A binder for the DUF2293 domain-containing protein from Pedomonas faces a mixed chemical problem. The site is mostly helical and sets acidic side chains among aromatic and polar ones. Covering the rings releases water favourably, but stripping water from a charge is costly unless something takes its place.

The target sequence: MASGARQLWAERVRARFPACPGYFRDEIAERLAVRLVPPGLERQAVEEMARSVIRHQLTDYDSLLAEHTLSREEARQIVEMEVEDWLAEWQGGKA

The starting binder, a nanobody: QVQLQESGGGLVQAGGSLRLSCAASGRTSEIAVMGWFRQAPGKEREFVAAVKRISGTTYYADSVKGRFTISRDNAKNTVFLQMNSLKPEDTAVYYCAGAVTAPRIREPEGYDYWGKGTQVTVSS

Backbone model:
Amino acid sequence: MASGARQLWAERVRARFPACPGYFRDEIAERLAVRLVPPGLERQAVEEMARSVIRHQLTDYDSLLAEHTLSREEARQIVEMEVEDWLAEWQGGKA
Amino acid sequence: QVQLQESGGGLVQAGGSLRLSCAASGRTSEIAVMGWFRQAPGKEREFVAAVKRISGTTYYADSVKGRFTISRDNAKNTVFLQMNSLKPEDTAVYYCAGAVTAPRIREPEGYDYWGKGTQVTVSS
């Protein structure tokens, strides 16, 4: 039985990112379910977790860090456009 | 959830060209990377080329750079491999593959869906 917290977070992810595949929606919800998110910050928490999941699972971010020639900020800047493109895709669409 | 079907394989003389196609169907929106691998008899499956769906970034094995071009048609969920200047060493079964995640693009273990393969035979 999935926890009630995980189910509630999955519903919030679905509301914010309706085109997010279930694989990623479940991942985001699971990570949020074990965090202390202050009341009123749920939408921001969903968006920040979605960005983190995209960076690590859908971009070259970890590979860039493994080369040890870039700071975390530099690696984030390199992949920023791709992260935004994925977020737009998850928000509903082909635009 | 995702089905991949290759086509376009065949017999061709050295120096010739072939174009492989891979049609994807099912829940294709979850696919982040489409790629091509090949396997010659008695050898391990090796990376050939890949393309990311959203960014369009392409990747190639050194052995095929300059001769092979990967491209995709988003409207048809189809990926192509244009193979020019073919050599007998390119003889293999070519497999289309799809990955839900991107970090292991050059490794077969990073791919979640596989086609059945199409034979490419390059004669001297």

None of these binders has been made or assayed; all structures and binding effects are computed predictions. Numbering runs sequentially along each chain rather than by an antibody scheme. Each design makes swaps in the parent, the best binder so far, whose binding loops are CDR1, CDR2 and CDR3.

After p.Ser29Phe/p.Val33Leu/p.Lys52Arg, does the binder hold the target more or less avidly?

Prediction: Far less avidly, it seems. In the parent's CDR1, Ser29 grazes target Pro21 and Val33 has no steady partner, while Lys52 in CDR2 forms salt bridges with target Asp60 and Glu82. The new design cannot be placed reliably, so no single swap can be blamed. The starting binder remains the parent.

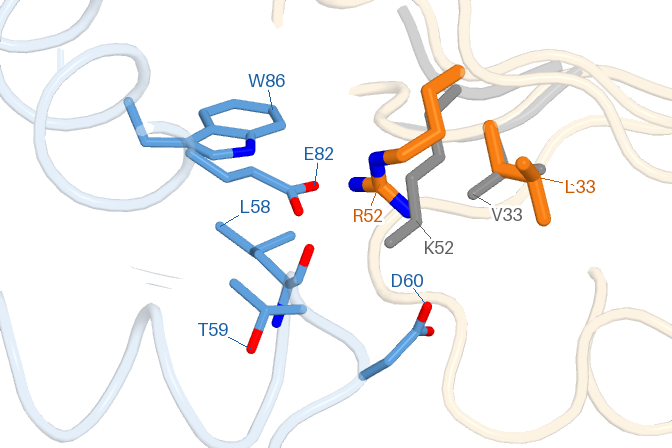
The p.Lys52Arg/p.Val33Leu swaps overlaid on the parent's pose near target Asp60, Glu82 and Trp86, with old side chains gray, new ones orange and target residues blue. Here and below, any dashes link polar atoms that lie close in one sampled model; the discussion ignores those that don't recur across predictions.

True or false: p.Lys52Arg alone weakens binding.

Prediction: False; binding strengthens. Arginine gives up lysine's salt bridge to target Glu82 but keeps the one to Asp60, lies against Thr59 and hydrogen-bonds to the Leu58 backbone. Its broad guanidinium group probably suits a spot offering both charge and backbone. Binder Ser55 also gains a hydrogen bond to Glu82, though some packing elsewhere is lost. This design becomes the parent.

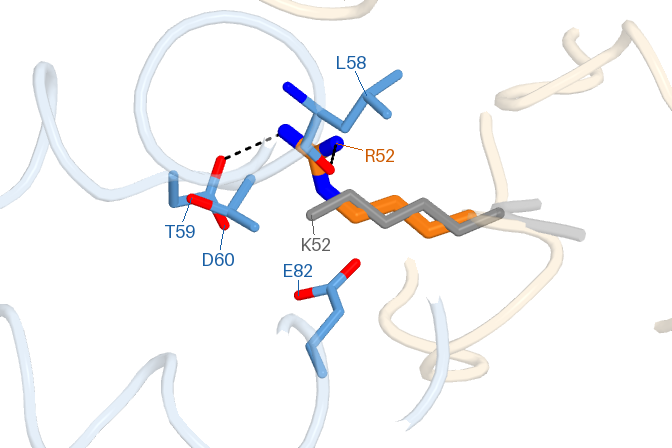
The p.Lys52Arg swap with target Leu58, Thr59, Asp60 and Glu82.

What verdict would you give p.Tyr59Lys/p.Pro103Thr?

Prediction: Neutral; binding is about flat. Binder Tyr59 in CDR2 hydrogen-bonds to and rests on target Asp60, which lysine only skims despite its opposite charge. In CDR3, Thr103 sits more snugly against target Gln57 than proline does, while binder Ser55 loses its hydrogen bond. Gains and losses may cancel, and neither swap is kept.

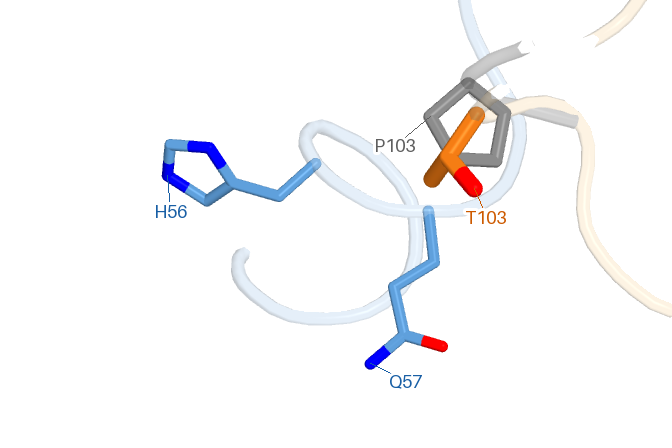
The p.Pro103Thr swap beside target His56 and Gln57.

Should p.Val33Leu/p.Ile54Leu/p.Pro103Asn be avoided?

Prediction: No, it boosts binding. Leu54 in CDR2 extends isoleucine's packing on target Asp85 and Trp86 to Glu89. Asn103 replaces proline's glancing contact with a hydrogen bond to the target's His56 backbone and packing on Gln57. Leu33, like valine, has no lasting partner. Binder Arg52 also reaches target Glu82, and binder Val100 regains target Tyr23. The credit cannot be divided, and all three swaps enter the new parent.

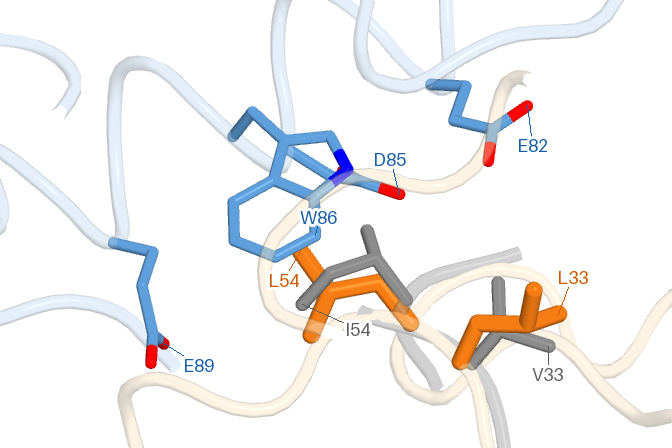
The p.Ile54Leu/p.Val33Leu swaps with target Glu82, Asp85, Trp86 and Glu89.

Rate p.Leu54Trp/p.Ser55Tyr/p.Tyr59Phe as positive, negative or null for affinity.

Prediction: Strongly negative, most likely. No dependable complex emerges. Large rings may crowd the target helix where binder Leu54 meets Trp86 and binder Ser55 brushes Glu82, and phenylalanine lacks the hydroxyl that Tyr59 can offer target Asp60. Any of these could matter, and the parent stands.

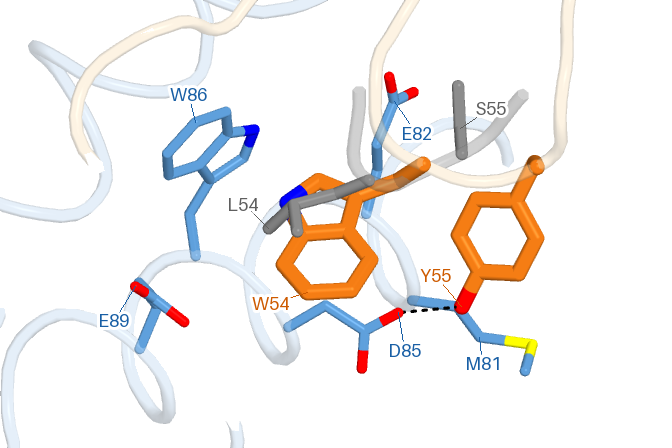
The p.Leu54Trp/p.Ser55Tyr swaps near target Glu82, Asp85, Trp86 and Glu89.

Does p.Arg53Gln leave the binder more or less avid?

Prediction: Less avid, it seems. Arg53 in CDR2 forms a salt bridge with target Glu89, whereas the shorter, neutral glutamine finds no stable contact. Polarity alone apparently cannot replace charge and reach, so Arg53 stays.

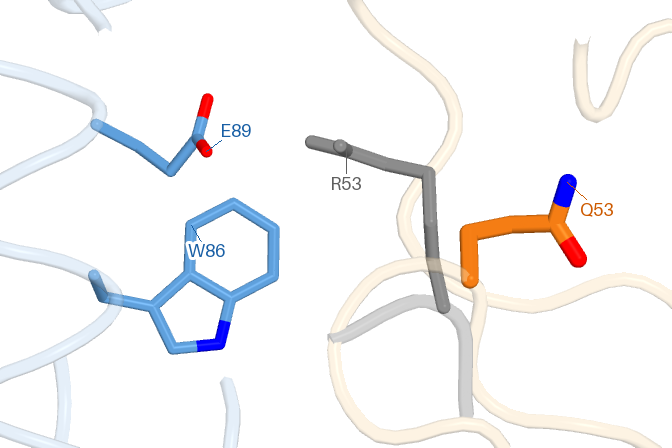
The p.Arg53Gln swap with target Trp86 and Glu89.

True or false: p.Arg52Ser makes for a weaker binder.

Prediction: True, much weaker. Arginine engages target Leu58, Thr59, Asp60 and Glu82, but serine manages only a faint touch on Glu82. Binder Tyr59 also loses its hydrogen bond to Asp60, suggesting that arginine helps organize its neighbours. The swap is dropped.

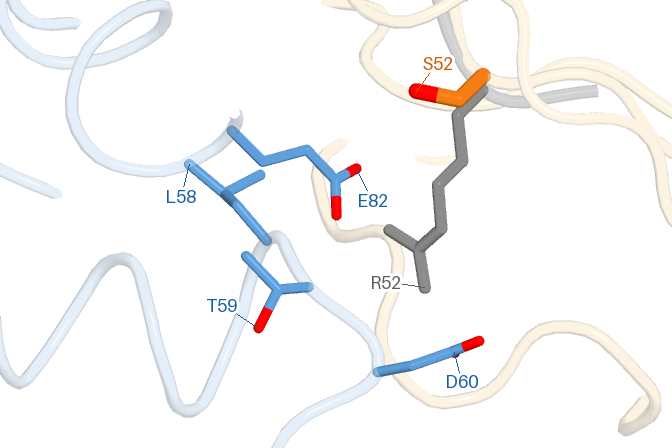
The p.Arg52Ser swap with target Leu58, Thr59, Asp60 and Glu82.

What is your verdict on p.Thr101Leu?

Prediction: Unfavourable; binding goes down. At this CDR3 position, leucine meets the same target residues as threonine: Tyr23, Phe24 and Gln57. Binder Val100, however, slips off Tyr23. The extra bulk may displace that neighbour, so a greasier side chain need not help even beside aromatic rings. Thr101 stays.

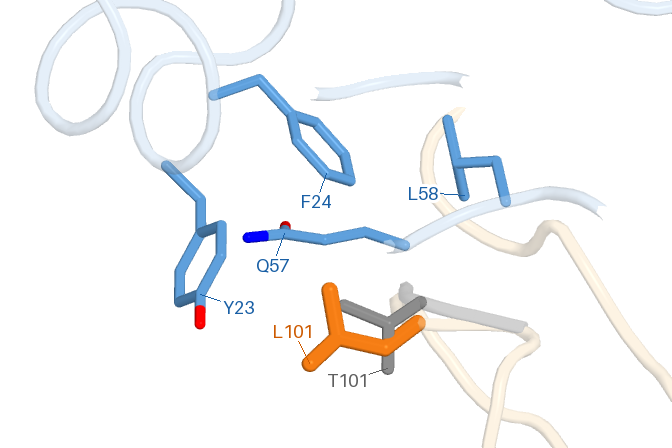
The p.Thr101Leu swap with target Tyr23, Phe24, Gln57 and Leu58.

Is p.Arg52Ala a swap to avoid?

Prediction: Yes, binding drops sharply. Alanine hardly reaches target Glu82 and loses arginine's hold on Leu58, Thr59 and Asp60. Binder Tyr59 stops packing on Asp60, and binder Val100 leaves target Tyr23 and Phe24. As with serine, a short side chain seems to loosen more than its own contacts. The parent is retained.

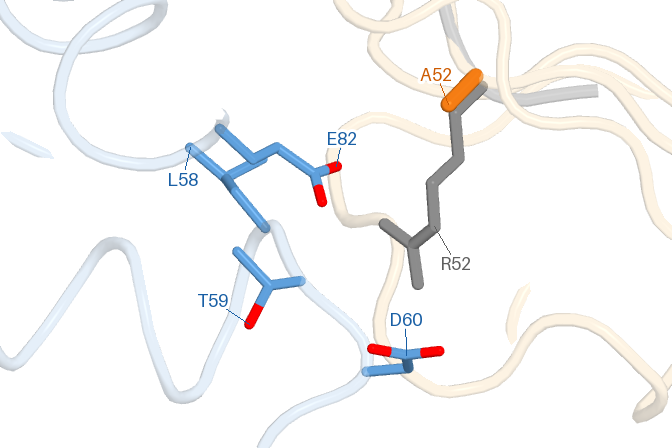
The p.Arg52Ala swap with target Leu58, Thr59, Asp60 and Glu82.

Is p.Arg52His/p.Arg53Trp positive, negative or null for affinity?

Prediction: Very negative, most likely. The binder has no convincing position on the target. Mostly neutral histidine and uncharged tryptophan replace the arginines that pair with target Asp60, Glu82 and Glu89, plausibly leaving those acids without partners. Neither swap is carried forward.

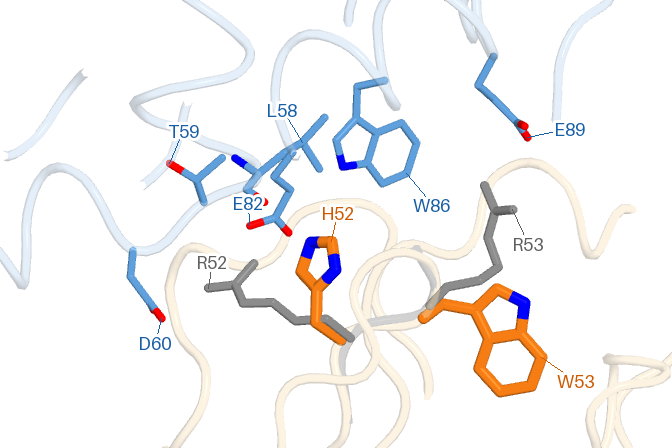
The p.Arg52His/p.Arg53Trp swaps overlaid on the parent's pose near target Asp60, Glu82 and Glu89.

After p.Arg52Lys/p.Ala102Pro, is binding more or less avid?

Prediction: Much less avid, it seems. Lys52 keeps the salt bridges to target Asp60 and Glu82 but loses the Leu58 backbone and Thr59. In CDR3, Pro102 still leans on Leu58, yet alanine's backbone hydrogen bond with target Gln57 disappears, perhaps because proline has no amide hydrogen. Binder Asn103 also releases target His56. Both swaps may contribute, and the parent stands.

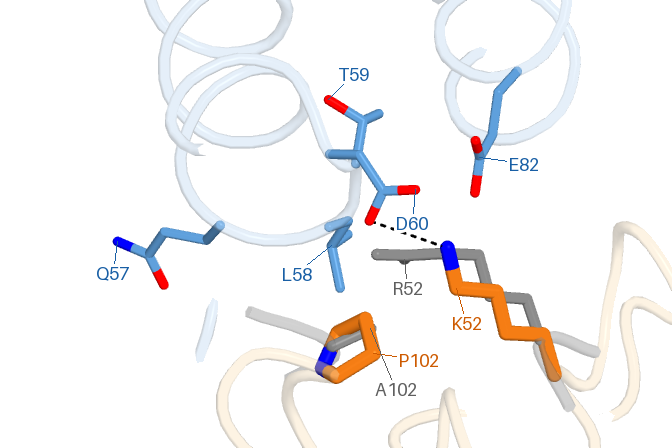
The p.Arg52Lys/p.Ala102Pro swaps with target Gln57, Leu58, Asp60 and Glu82.

True or false: p.Thr101Gly/p.Asn103Pro weakens binding.

Prediction: True, and by a wide margin. Threonine's packing on target Tyr23, Phe24 and Gln57 gives way to glycine's fleeting contacts. Pro103 lacks asparagine's hydrogen bond to the target's His56 backbone and only grazes Gln57, while binder Ala102 leaves target Leu58. CDR3 appears to lose much of its grip, and both swaps are discarded.

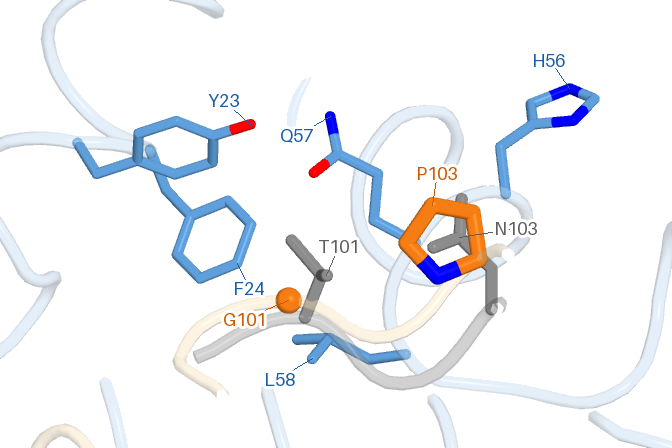
The p.Thr101Gly/p.Asn103Pro swaps with target Tyr23, Phe24, His56 and Gln57.

How would you judge p.Ser29Ala/p.Val100Asp/p.Ile105Tyr?

Prediction: Highly unfavourable; binding goes down, and the bound arrangement is uncertain. In the parent, Ser29 just brushes target Glu89 and Ile105 just brushes Asp60, while Val100 lies against target Tyr23 and Phe24. Burying aspartate's charge against those rings is a plausible cost, but the other CDR1 and CDR3 swaps could share the blame. The parent is unchanged.

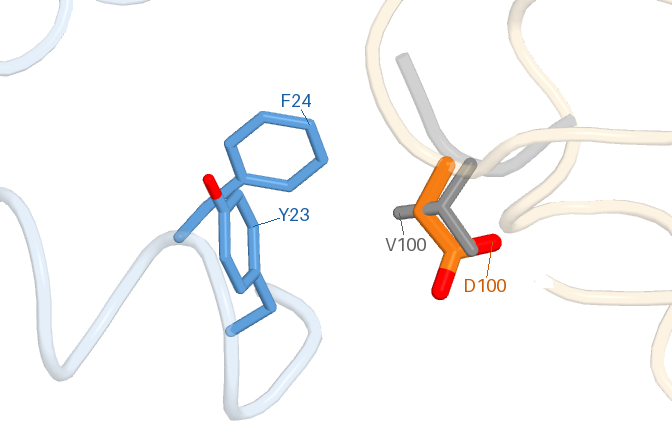
The p.Val100Asp swap beside target Tyr23 and Phe24.

Should p.Arg52Ser/p.Leu54Ala/p.Tyr59Gly be avoided?

Prediction: Yes, binding drops steeply, with no trustworthy placement. The swaps strip CDR2 of side chains that meet target Asp60, Glu82 and Trp86. Ser52 alone is already very costly in the models, so the effects of the other two cannot be read here. None is kept.

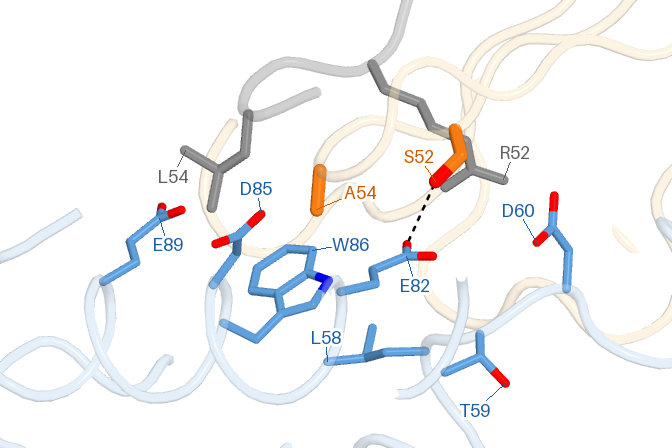
The p.Leu54Ala/p.Arg52Ser swaps with target Asp60, Glu82, Asp85, Trp86 and Glu89.

Rate p.Leu54Asn for affinity: positive, negative or null?

Prediction: Negative, most likely. Asparagine keeps target Trp86 but loses leucine's packing on Asp85 and Glu89, and a new contact from binder Arg53 to Trp86 does not compensate. Despite the nearby acids, this spot seems to prefer a nonpolar group that covers the ring and the acids' carbon stems. Leu54 stays.

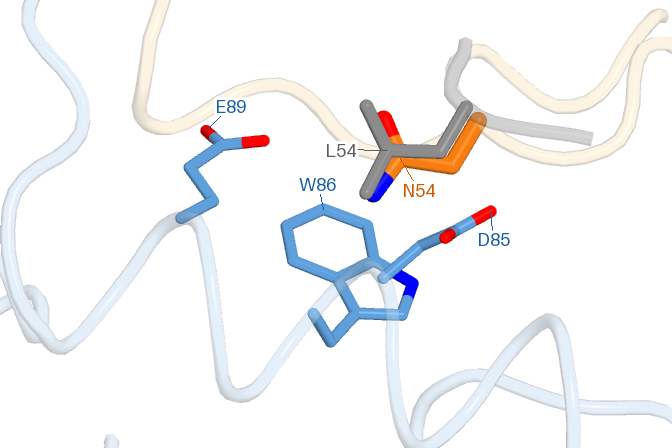
The p.Leu54Asn swap with target Asp85, Trp86 and Glu89.

With p.Ser55Ala/p.Ala102Gly, does the binder bind more or less avidly?

Prediction: More avidly, it seems. Ala55 settles against target Glu82, which serine only skims. Gly102 gives up alanine's packing on target Leu58 but retains the backbone hydrogen bond with Gln57. Binder Asn103 trades its bond to target His56 for a backbone-to-backbone bond with Gln57, and binder Arg52 lets go of Glu82. Glycine's flexibility may ease the backbone pairing, though neither swap is tried alone. Both enter the new parent.

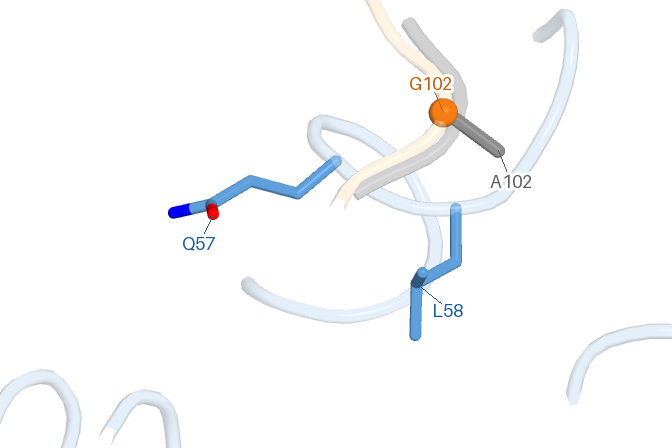
The p.Ala102Gly swap beside target Gln57 and Leu58.

True or false: p.Ile105Asn makes binding weaker.

Prediction: True, far weaker. Isoleucine and asparagine alike scarcely reach target Asp60. Binder Arg52 loses the target's Leu58 backbone but regains Glu82, and binder Asn103 recovers its bond to target His56. These contacts do not explain so large a fall; isoleucine may help shape CDR3. Ile105 stays.

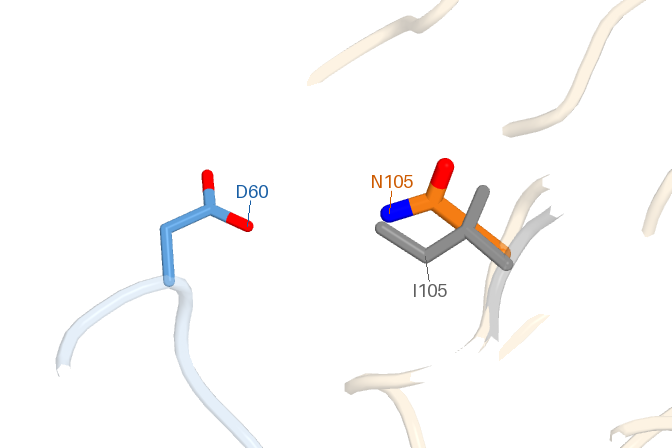
The p.Ile105Asn swap near target Asp60.

What verdict does p.Arg53Val/p.Leu54Ala earn?

Prediction: Very unfavourable; binding goes down, and no reliable complex forms in the model. Valine cannot reproduce Arg53's salt bridge to target Glu89, and alanine offers less surface than Leu54 lays on target Asp85 and Trp86. Losing both probably loosens CDR2 from this helix. The parent stands.

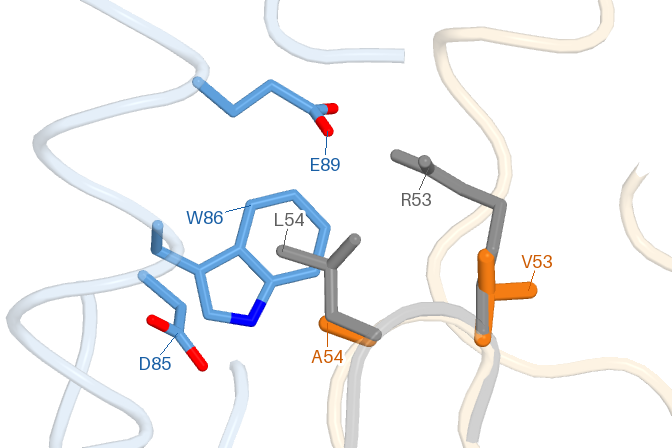
The p.Leu54Ala/p.Arg53Val swaps overlaid on the parent's pose near target Asp85, Trp86 and Glu89.

The best design overall carries p.Val33Leu/p.Lys52Arg/p.Ile54Leu/p.Ser55Ala/p.Ala102Gly/p.Pro103Asn. It is predicted to bind far better than the starting nanobody, with a confidently modelled interface.

Its sequence: QVQLQESGGGLVQAGGSLRLSCAASGRTSEIALMGWFRQAPGKEREFVAAVRRLAGTTYYADSVKGRFTISRDNAKNTVFLQMNSLKPEDTAVYYCAGAVTGNRIREPEGYDYWGKGTQVTVSS

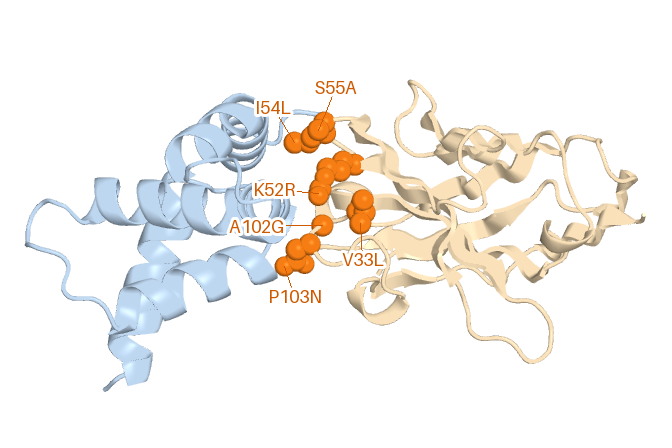
The whole final complex, with the target pale blue, the binder pale orange and side chains that differ from the start shown as orange spheres.

The predictions favour a binder whose CDR2 answers the target's acids with long, positive side chains. Binder Arg52 pairs with target Asp60 and bonds to the Leu58 backbone, outperforming lysine and far outperforming serine or alanine. Binder Arg53 pairs with target Glu89. Binder Tyr59 adds a hydrogen bond to Asp60, though it may be replaceable.

Against the helix bearing target Glu82, Asp85 and Trp86, the models favour modest nonpolar groups: binder Leu54, flanked by Ala55 and, from CDR1, Ala32. In CDR3 they favour compact Val100 and Thr101 on target Tyr23 and Phe24, followed by Gly102 and Asn103, whose backbone pairs with target Gln57. Binder Ile105 appears worth keeping despite its slight contact.

The predictions argue against removing either arginine, putting asparagine at binder position 54 or 105, or enlarging Thr101 to leucine. With less certainty, since these swaps come only in combinations, they also disfavour large rings at 54 and 55, an acid at 100 and proline at 102.